# Shaping an antibody against a thiamine-binding protein

Our target was an MTH1187 family thiamine-binding protein from a Eubacteriaceae bacterium, possibly just one domain of it.

Target sequence: MAIVDMVLSGSKNAEVKKTHQEIVKENLETSGFKYIQTPMSVVVEGELDDIMAMVKKIQEEIADAGYGRVFSILRIDDRRDKKGTMEQKLNSVRSKTEKM

Starting antibody Fv: VH: DVQLQESGPSLVKPSQTLSLTCSVTGDSVSSDSWSWIRKFPGNRLEYMGYVNTSGSSIYNPSLKSRISITRDTSKNQYYLDLNSVTTEDTATYYCANRYVAYWGQGTLVTVSA VL: DIVLTQSPATLSVTPGNSVSLSCRASQSVVKYLHWYQQKSHESPRLLIKYAKQLASGIPSRFRGRGRGTRFRLSINSVETEDFGMYFCQQDLQRPLTFGGGTKLEIK

Predicted complex (target, then binder):
């Protein structure tokens, strides 16, 4: 079970019919993964192999949509000793930083 | 409405090149990715490849040495060229958009001596 | 290549009864599994996208489910217009692949 923090984007020289933001949104909405949209990234919870396969598919779709460069940042927390969840990680941060 | 229509020969001799045209109406061929799919006798479907919105082509590795998919934005058409055909290439050939809401009606191509 | 295995190859049903068709993938396709219907002398028609989303204009008697490697298409109360071929297709990994199909025929 893994938690992956991701930024999936691209750069283009011409207009595109479907933006990289729309491509990412559609894939997340149809994937069945639990995910959280943050201001800086998307955080996804699931089996690592499945998440990485979706990332590759999204990169391919961004390229197919007319983006000349495809840019991705991934931070992966792959917990193999026990099951980690986004809820567990969010609760840890909240207890340290106090409610705003 | 997007409509797709295949055209080309219905009979091709072995070792020749099979060439098909897909005419697209209701959308620009440059605004989507466009694919070729074939259905063999016995109902087996094979995704042959597609041309993306940048004009780059992606092919099924099983066909990569023989296949070319190209487009012409001024005619709003895209094309299939399959080289060195054998009788095993006899199939109904369909054009379709890459993400598959729209299919052409299909055209049967027979490869026979 | 991801292999999709459909079963049964043929399914005979009396109109009004319900059926379920199976598609199994050789490796996980997450939810990137689509279902197509092809009636005699017609082009394929998209029924279900992303395992369970009904395509535009498709009756609600069609229902998809599954994730990973095991998927099913259900048809509640089969109508005479439903007879024909059904194909699953994955688009997670290149090359895109189809299942071998299930023929739905009148009993």
């Amino acid at each position: 079970m893994a938690i992956v923090d991701m930024v999936l984007s691209g750069s283009k020289n011409a207009e595109v019919k479907k933006t990289h933001q729309e491509i990412v949104k559609e894939n997340l909405e149809t994937s069945g993964f639990k995910y959280i949209q943050t201001p800086m990234s998307v955080v996804v919870e699931g089996e690592l192999d499945d998440i990485m396969a979706m990332v590759k598919k999204i990169q391919e779709e961004i390229a197919d949509a007319g983006y000349g460069r495809v840019f991705s940042i991934l931070r992966i927390d792959d917990r193999r000793d026990k099951k980690g969840t986004m809820e567990q990680k969010l609760n840890s941060v909240r207890s340290k930083t106090e409610k705003m | 409405d997007v409509q797709l229509q295949e055209s080309g020969p219905s009979l091709v001799k072995p070792s020749q090149t099979l060439s098909l045209t897909c005419s697209v109406t209701g959308d620009s061929v440059s605004s989507d990715s466009w694919s070729w799919i074939r259905k063999f006798p016995g109902n087996r479907l094979e995704y042959m490849g597609y041309v993306n919105t940048s004009g780059s082509s992606i092919y099924n590795p099983s066909l990569k040495s023989r296949i070319s998919i190209t487009r012409d934005t001024s005619k709003n058409q895209y094309y299939l060229d399959l080289n060195s055909v054998t009788t095993e290439d006899t199939a109904t050939y369909y054009c379709a958009n890459r993400y598959v809401a729209y299919w052409g009606q299909g055209t049967l191509v027979t490869v026979s001596a | 290549d991801i292999v999709l295995t459909q079963s049964p190859a043929t399914l005979s049903v009396t109109p009004g009864n319900s059926v379920s068709l199976s598609c199994r993938a050789s490796q996980s396709v997450v939810k990137y599994l689509h279902w197509y219907q092809q009636k005699s002398h017609e082009s394929p028609r998209l029924l279900i996208k992303y395992a369970k989303q009904l395509a535009s204009g498709i009756p609600s008697r069609f229902r998809g489910r599954g994730r990973g490697t095991r998927f099913r298409l259900s048809i509640n109360s089969v109508e005479t217009e439903d007879f024909g071929m059904y194909f699953c297709q994955q688009d997670l990994q290149r090359p895109l692949t189809f299942g071998g199909g299930t023929k739905l025929e009148i009993k």

Numbering runs sequentially along each chain, without antibody conventions. Every structure and binding change here was computed, and none was measured.

The site was largely helical. On one side of the target lay Thr30, Ser31, Phe33, Asp50 and Met54, with Lys57 and Glu60 leading toward Asp64 and a loop. Heavy-chain CDR-H2 gathered around target Asp64, and the light chain covered most of the rest. Each design was built from, and compared with, the best so far: the incumbent.

## Heavy-chain T53V and light-chain V30I

This pair came out ahead in the prediction. In CDR-H2, threonine had hydrogen-bonded to the backbone of target Asp64, Ala65 and Gly66. Valine nestled against all three and kept the backbone-to-backbone bond with Asp64. In CDR-L1, the longer isoleucine added target Ser31 to contacts with Phe33 and Asp50, while heavy-chain Arg98 gained a salt bridge to Asp64. Closer nonpolar packing may have helped, and both changes were carried forward.

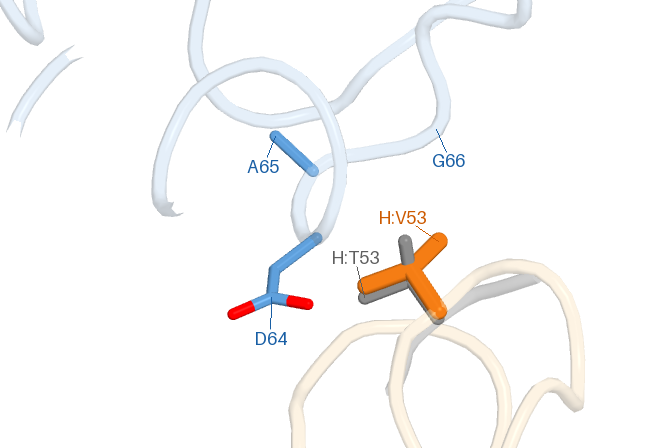
Heavy-chain T53V beside target Asp64, Ala65 and Gly66, with old side chains gray, new ones orange and target residues blue. Here and below, any dashes link polar atoms that lie close in one sampled model; the text goes by what most predictions agree on, which may be fewer bonds.

## Heavy-chain V53A and Y99Q, light-chain S28T and R94T

Predicted affinity fell. Alanine's lone methyl packed only against target Ala65, and the CDR-H3 glutamine lost tyrosine's contact with Glu61. In CDR-L1, threonine dropped the hydrogen bond to target Asp50; in CDR-L3, it could not replace arginine's salt bridges to Glu60 and Asp64. Any of these losses could have contributed.

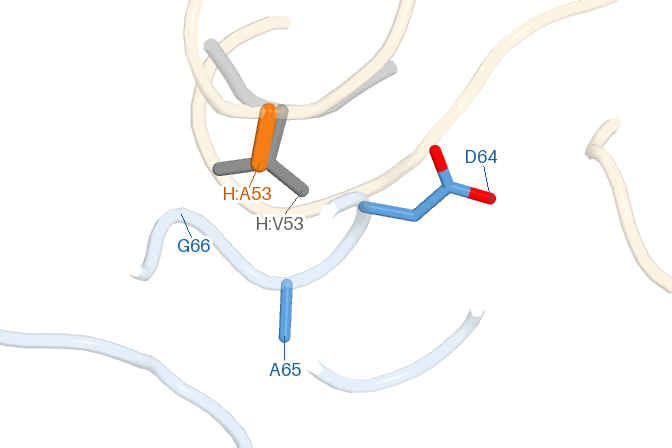
Heavy-chain V53A with target Asp64, Ala65 and Gly66.

## Heavy-chain Y50N and R98K

We would expect a weaker binder from these changes. The CDR-H2 tyrosine had both leaned on and hydrogen-bonded to target Asp64, whereas the shorter asparagine made no lasting contact. Lysine preserved the CDR-H3 salt bridge to Asp64, so losing tyrosine seemed the likelier cost.

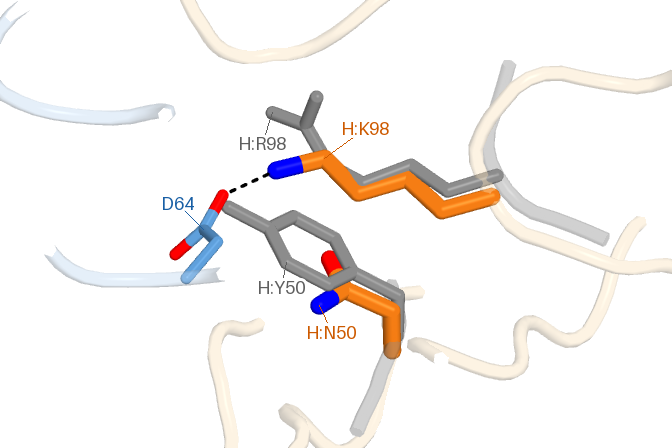
Heavy-chain R98K and Y50N with target Asp64.

## Heavy-chain S31R and light-chain L92P

Here the design finished far behind in the prediction. The CDR-H1 arginine lay against target Lys17, which serine had only grazed. In CDR-L3, proline gave up most of leucine's packing against target Ala53 and Lys57, and neighboring light-chain Asp91 lost its backbone bond to Lys57. Proline's constrained backbone may have disturbed the loop.

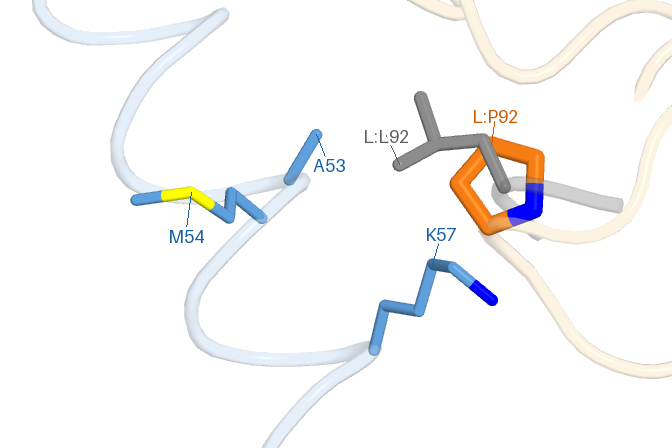
Light-chain L92P with target Ala53, Met54 and Lys57.

## Heavy-chain S31K and I58W

Predicted binding stayed about level. Lysine, like serine, merely brushed target Lys17, and the CDR-H2 tryptophan lost isoleucine's faint contact with Asp64. Both positions appeared peripheral. Light-chain Arg94 also lost its bridge to Asp64 without evident penalty.

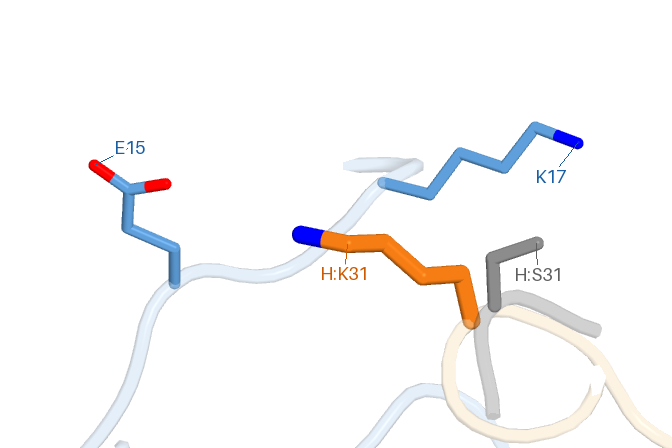
Heavy-chain S31K with target Glu15 and Lys17.

## Heavy-chain V53I and light-chain D91I

The prediction hardly moved. The heavy-chain isoleucine kept the backbone bond to target Asp64 but packed only against Ala65. The CDR-L3 isoleucine lost aspartate's backbone bond to target Lys57. Heavy-chain Tyr99 gained hydrogen bonds to Lys57 and Glu61, perhaps compensating.

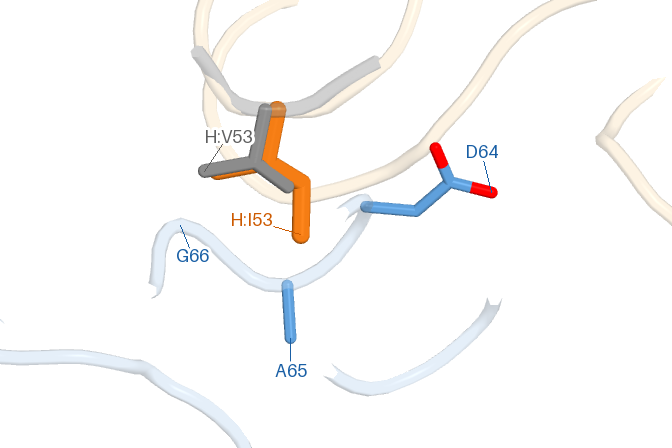
Heavy-chain V53I with target Asp64, Ala65 and Gly66.

## Heavy-chain S33A, S57A and Y99D, light-chain Y32F

Together these left predicted affinity essentially unchanged. The serines, in CDR-H1 and CDR-H2, had little or no contact to lose, while aspartate gave up tyrosine's packing against target Glu61. In CDR-L1, phenylalanine lacked the hydroxyl that had bonded to target Asn27, but its ring rested against Ser31, Met54 and Lys57.

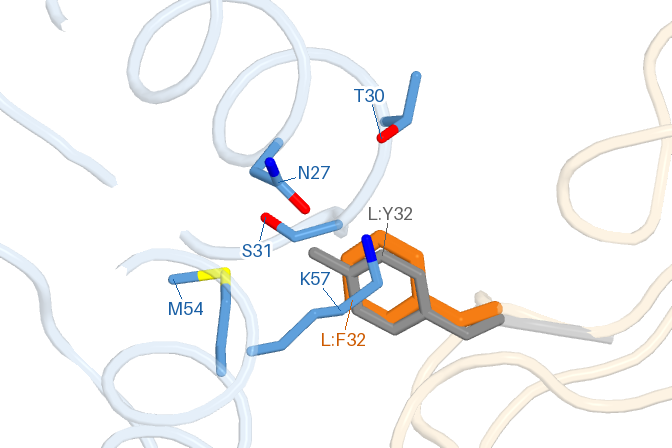
Light-chain Y32F with target Asn27, Thr30, Ser31, Met54 and Lys57.

## Heavy-chain S54T and light-chain Y32F

This design tied, roughly, with the incumbent in the prediction. Threonine's extra methyl brought CDR-H2 position 54 against target Gly66, which serine had only skimmed. Phenylalanine again traded the Asn27 bond for packing, suggesting that the ring mattered more than its hydroxyl.

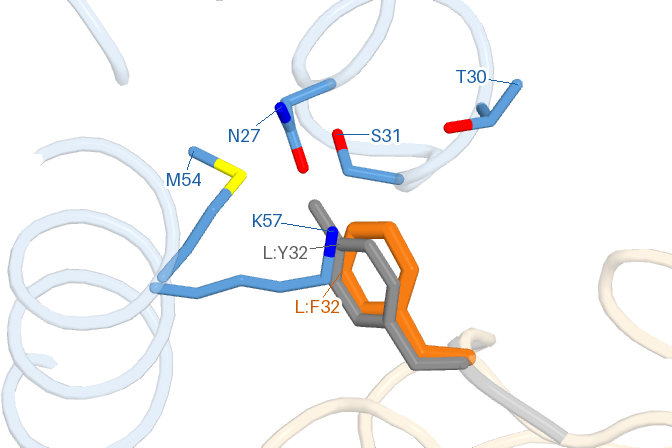
Light-chain Y32F among target Asn27, Thr30, Ser31, Met54 and Lys57.

## Heavy-chain S31F and N52L, light-chain I30V and K31L

These were predicted to diminish binding sharply. Phenylalanine remained marginal at target Lys17. In CDR-L1, valine lost contact with target Ser31, while leucine retained lysine's. The main disruption lay in CDR-H2: leucine could not supply asparagine's hydrogen bond to target Asp64, and heavy-chain Tyr50 and Val53 lost theirs too. Covering a carboxylate while removing its partners was probably costly.

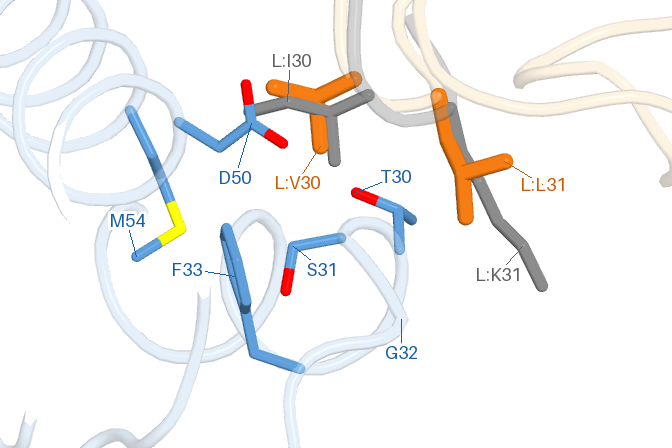
Light-chain I30V and K31L with target Thr30, Ser31, Gly32, Phe33, Asp50 and Met54.

## Heavy-chain Y50N, light-chain I30W, Y32E and L92S

Predicted affinity dropped steeply, and the complex could not be modelled reliably, so the new contacts were unknown. The changes removed a partner of target Asp64, put a bulky ring near Phe33, and replaced two side chains that had packed against Lys57 with smaller polar ones.

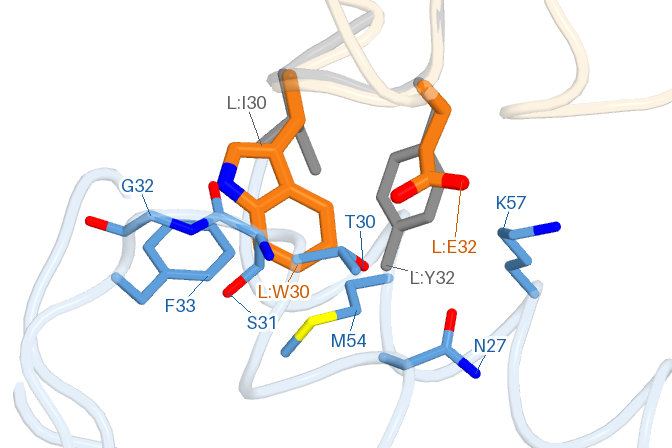
Light-chain I30W and Y32E overlaid on the incumbent's pose, with target Asn27, Thr30, Ser31, Phe33, Met54 and Lys57.

## Heavy-chain S54G, light-chain S28V, D91T and L92Q

A much weaker binder was expected here. Glycine lost serine's slight contacts, valine could not hydrogen-bond to target Asp50, and threonine kept the backbone bond to Lys57. Glutamine bonded to the backbone of target Ala53 but abandoned leucine's packing against Lys57. The new polar contact apparently did not repay the losses.

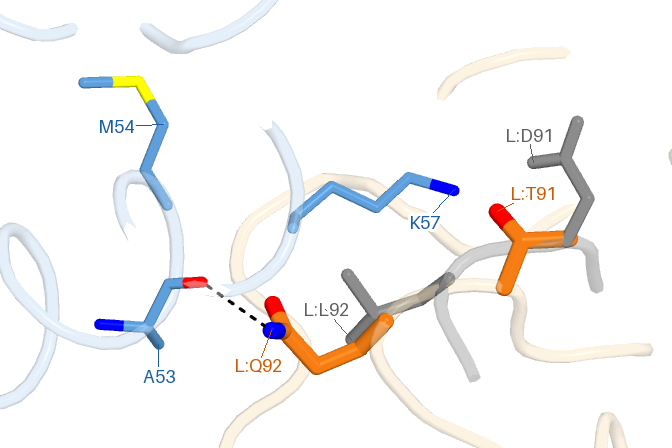
Light-chain L92Q and D91T with target Ala53, Met54 and Lys57.

## Heavy-chain S33H, light-chain S28K, Y32R and L92F

This combination landed far behind in the prediction. Its contacts looked attractive: histidine settled against target Asp64, lysine bridged to Asp50, and arginine bridged to Glu61 while retaining the Asn27 bond. But arginine also put positive charge near target Lys57, phenylalanine shifted from Lys57 toward Met54, and heavy-chain Val53 lost its backbone bond to Asp64. Those costs may have outweighed the new salt bridges.

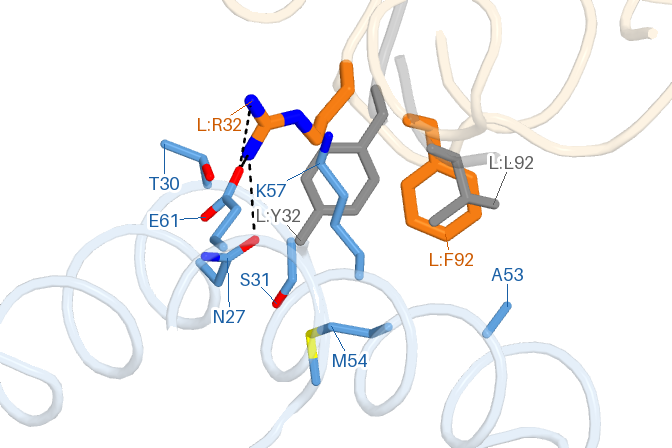
Light-chain Y32R and L92F with target Asn27, Ala53, Met54, Lys57 and Glu61.

## Heavy-chain S31E, N52H and V53L, light-chain Y32T

Affinity fell heavily in the prediction, with no trustworthy binding arrangement to inspect. Besides placing an acid near target Lys17, the design enlarged two residues beside Asp64 and removed the ring against Lys57. We could not separate their effects.

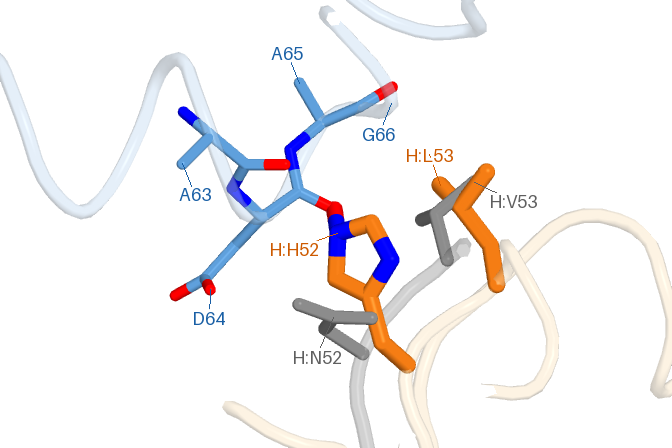
Heavy-chain N52H and V53L with target Ala63, Asp64, Ala65 and Gly66.

## Heavy-chain Y50N, light-chain D91R, L92E and R94V

These changes were predicted to weaken binding greatly, and the antibody's placement was again uncertain. Two partners of target Asp64 were gone, one also serving Glu60. Near target Lys57, an acid had become a base and a nonpolar leucine an acid, plausibly upsetting both charge balance and packing.

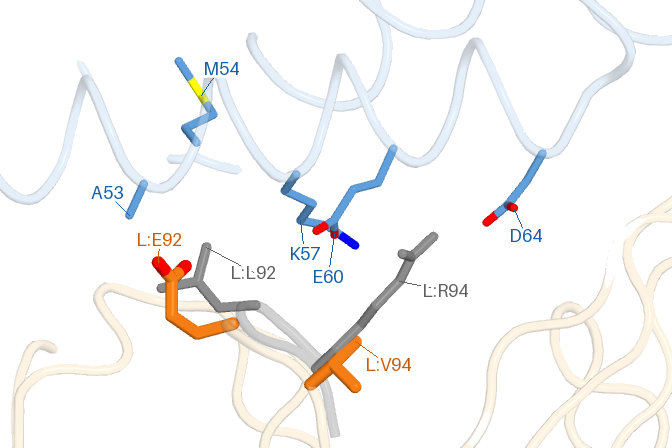
Light-chain L92E and R94V overlaid on the incumbent's pose, with target Ala53, Met54, Lys57, Glu60 and Asp64.

## Heavy-chain S33K and Y99F, light-chain Y50W and R94K

The design came out behind in the prediction. The heavy-chain lysine gained a salt bridge to target Asp64, and the CDR-L2 tryptophan added Glu26 to tyrosine's contact with Thr30. However, phenylalanine lost target Glu61, the light-chain lysine made neither of arginine's bridges to Glu60 and Asp64, and heavy-chain Arg98 lost its bridge too. Arginine's broad charged tip may have suited these acids better.

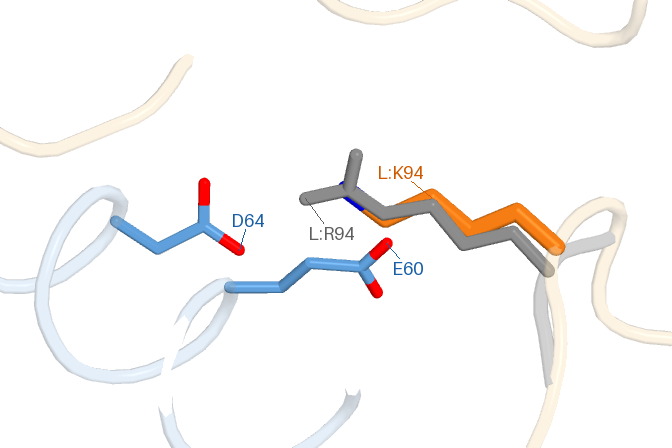
Light-chain R94K with target Glu60 and Asp64.

## Heavy-chain S33P and Y99D, light-chain K31M and Q53I

Predicted affinity rose. In CDR-H1, proline pressed against target Asp64, where serine had scarcely reached. The CDR-L1 methionine added target Thr30 to lysine's contact with Ser31, and the CDR-L2 isoleucine firmed up glutamine's glancing contact with Thr30. Light-chain Tyr50 also gained a hydrogen bond to target Glu26.

Aspartate lost the Glu61 contact, as it had in an earlier, neutral design. Added packing was therefore a plausible explanation, though no change was isolated. All four were carried into the new incumbent.

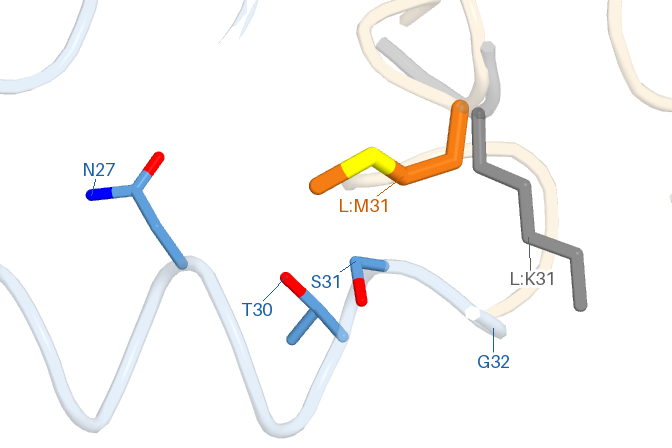
Light-chain K31M with target Asn27, Thr30, Ser31 and Gly32.

## Heavy-chain Y50L and V53I

This pair was expected to bind more weakly. Isoleucine kept valine's backbone bond and most of its packing. Leucine, lacking tyrosine's reach and hydroxyl, only grazed target Asp64, and heavy-chain Asn52 lost its bond there too. Since V53I had been tolerated before, suspicion fell on Y50L.

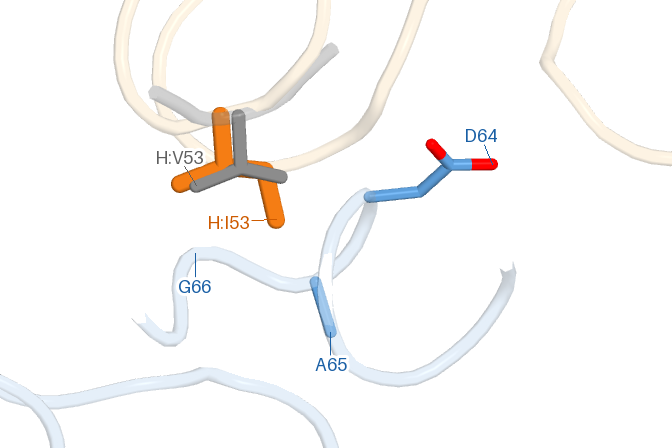
Heavy-chain V53I beside target Asp64, Ala65 and Gly66.

## Heavy-chain D32L and N52R, light-chain Y50Q and L92Y

Predicted binding declined sharply. The CDR-H1 leucine made a new contact with target Lys17, and arginine replaced asparagine's hydrogen bond with salt bridges to Glu60 and Asp64. Meanwhile, glutamine lost target Glu26, tyrosine lost Lys57, and light-chain Ser28 released Asp50. Extra charge pairing apparently could not offset a poorer fit.

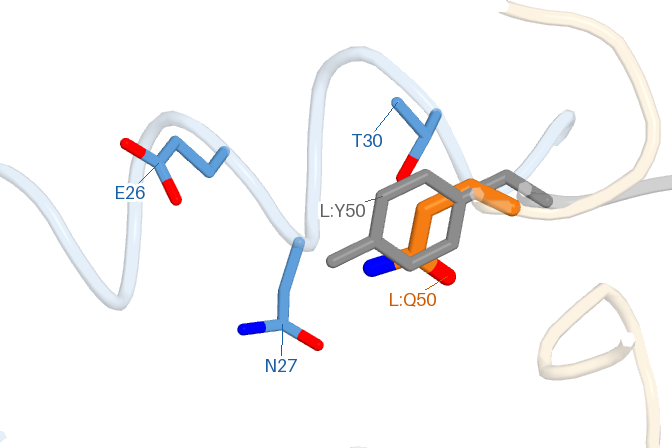
Light-chain Y50Q with target Glu26, Asn27 and Thr30.

## What this target wants

The best design carried heavy-chain S33P, T53V and Y99D with light-chain V30I, K31M and Q53I. It came out far ahead of the start in the prediction, with a confidently modelled interface.

Final sequence: VH: DVQLQESGPSLVKPSQTLSLTCSVTGDSVSSDPWSWIRKFPGNRLEYMGYVNVSGSSIYNPSLKSRISITRDTSKNQYYLDLNSVTTEDTATYYCANRDVAYWGQGTLVTVSA VL: DIVLTQSPATLSVTPGNSVSLSCRASQSVIMYLHWYQQKSHESPRLLIKYAKILASGIPSRFRGRGRGTRFRLSINSVETEDFGMYFCQQDLQRPLTFGGGTKLEIK

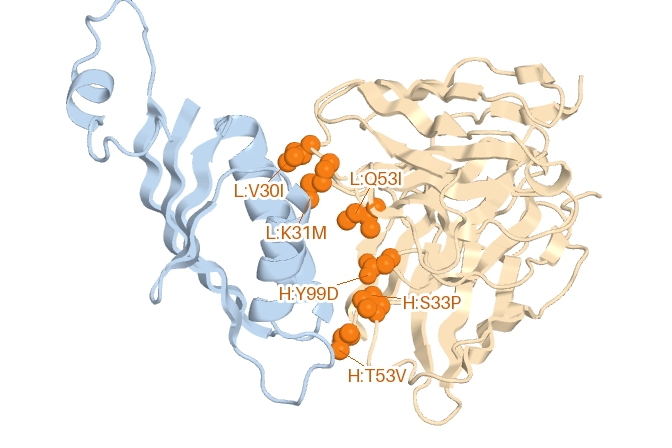
The final complex, with the target pale blue, the antibody pale orange and changed side chains as orange spheres.

Around target Asp64, the predictions favored hydrogen bonds from heavy-chain Tyr50 and Asn52, a compact branched residue at heavy-chain 53, and positive charge from heavy-chain Arg98 and light-chain Arg94, the latter also reaching Glu60.

Against target Lys57, they favored an aromatic ring at light-chain 32 and leucine at light-chain 92. Every design replacing that leucine fell far behind in the prediction, though always with other changes.

Both predicted gains added nonpolar packing, including light-chain Ile30 near target Phe33, light-chain Met31 and Ile53 over Thr30, and heavy-chain Pro33 against Asp64. The predictions argued against stripping Asp64 of its hydrogen bonds, uncovering Lys57, or trading a close fit for extra salt bridges.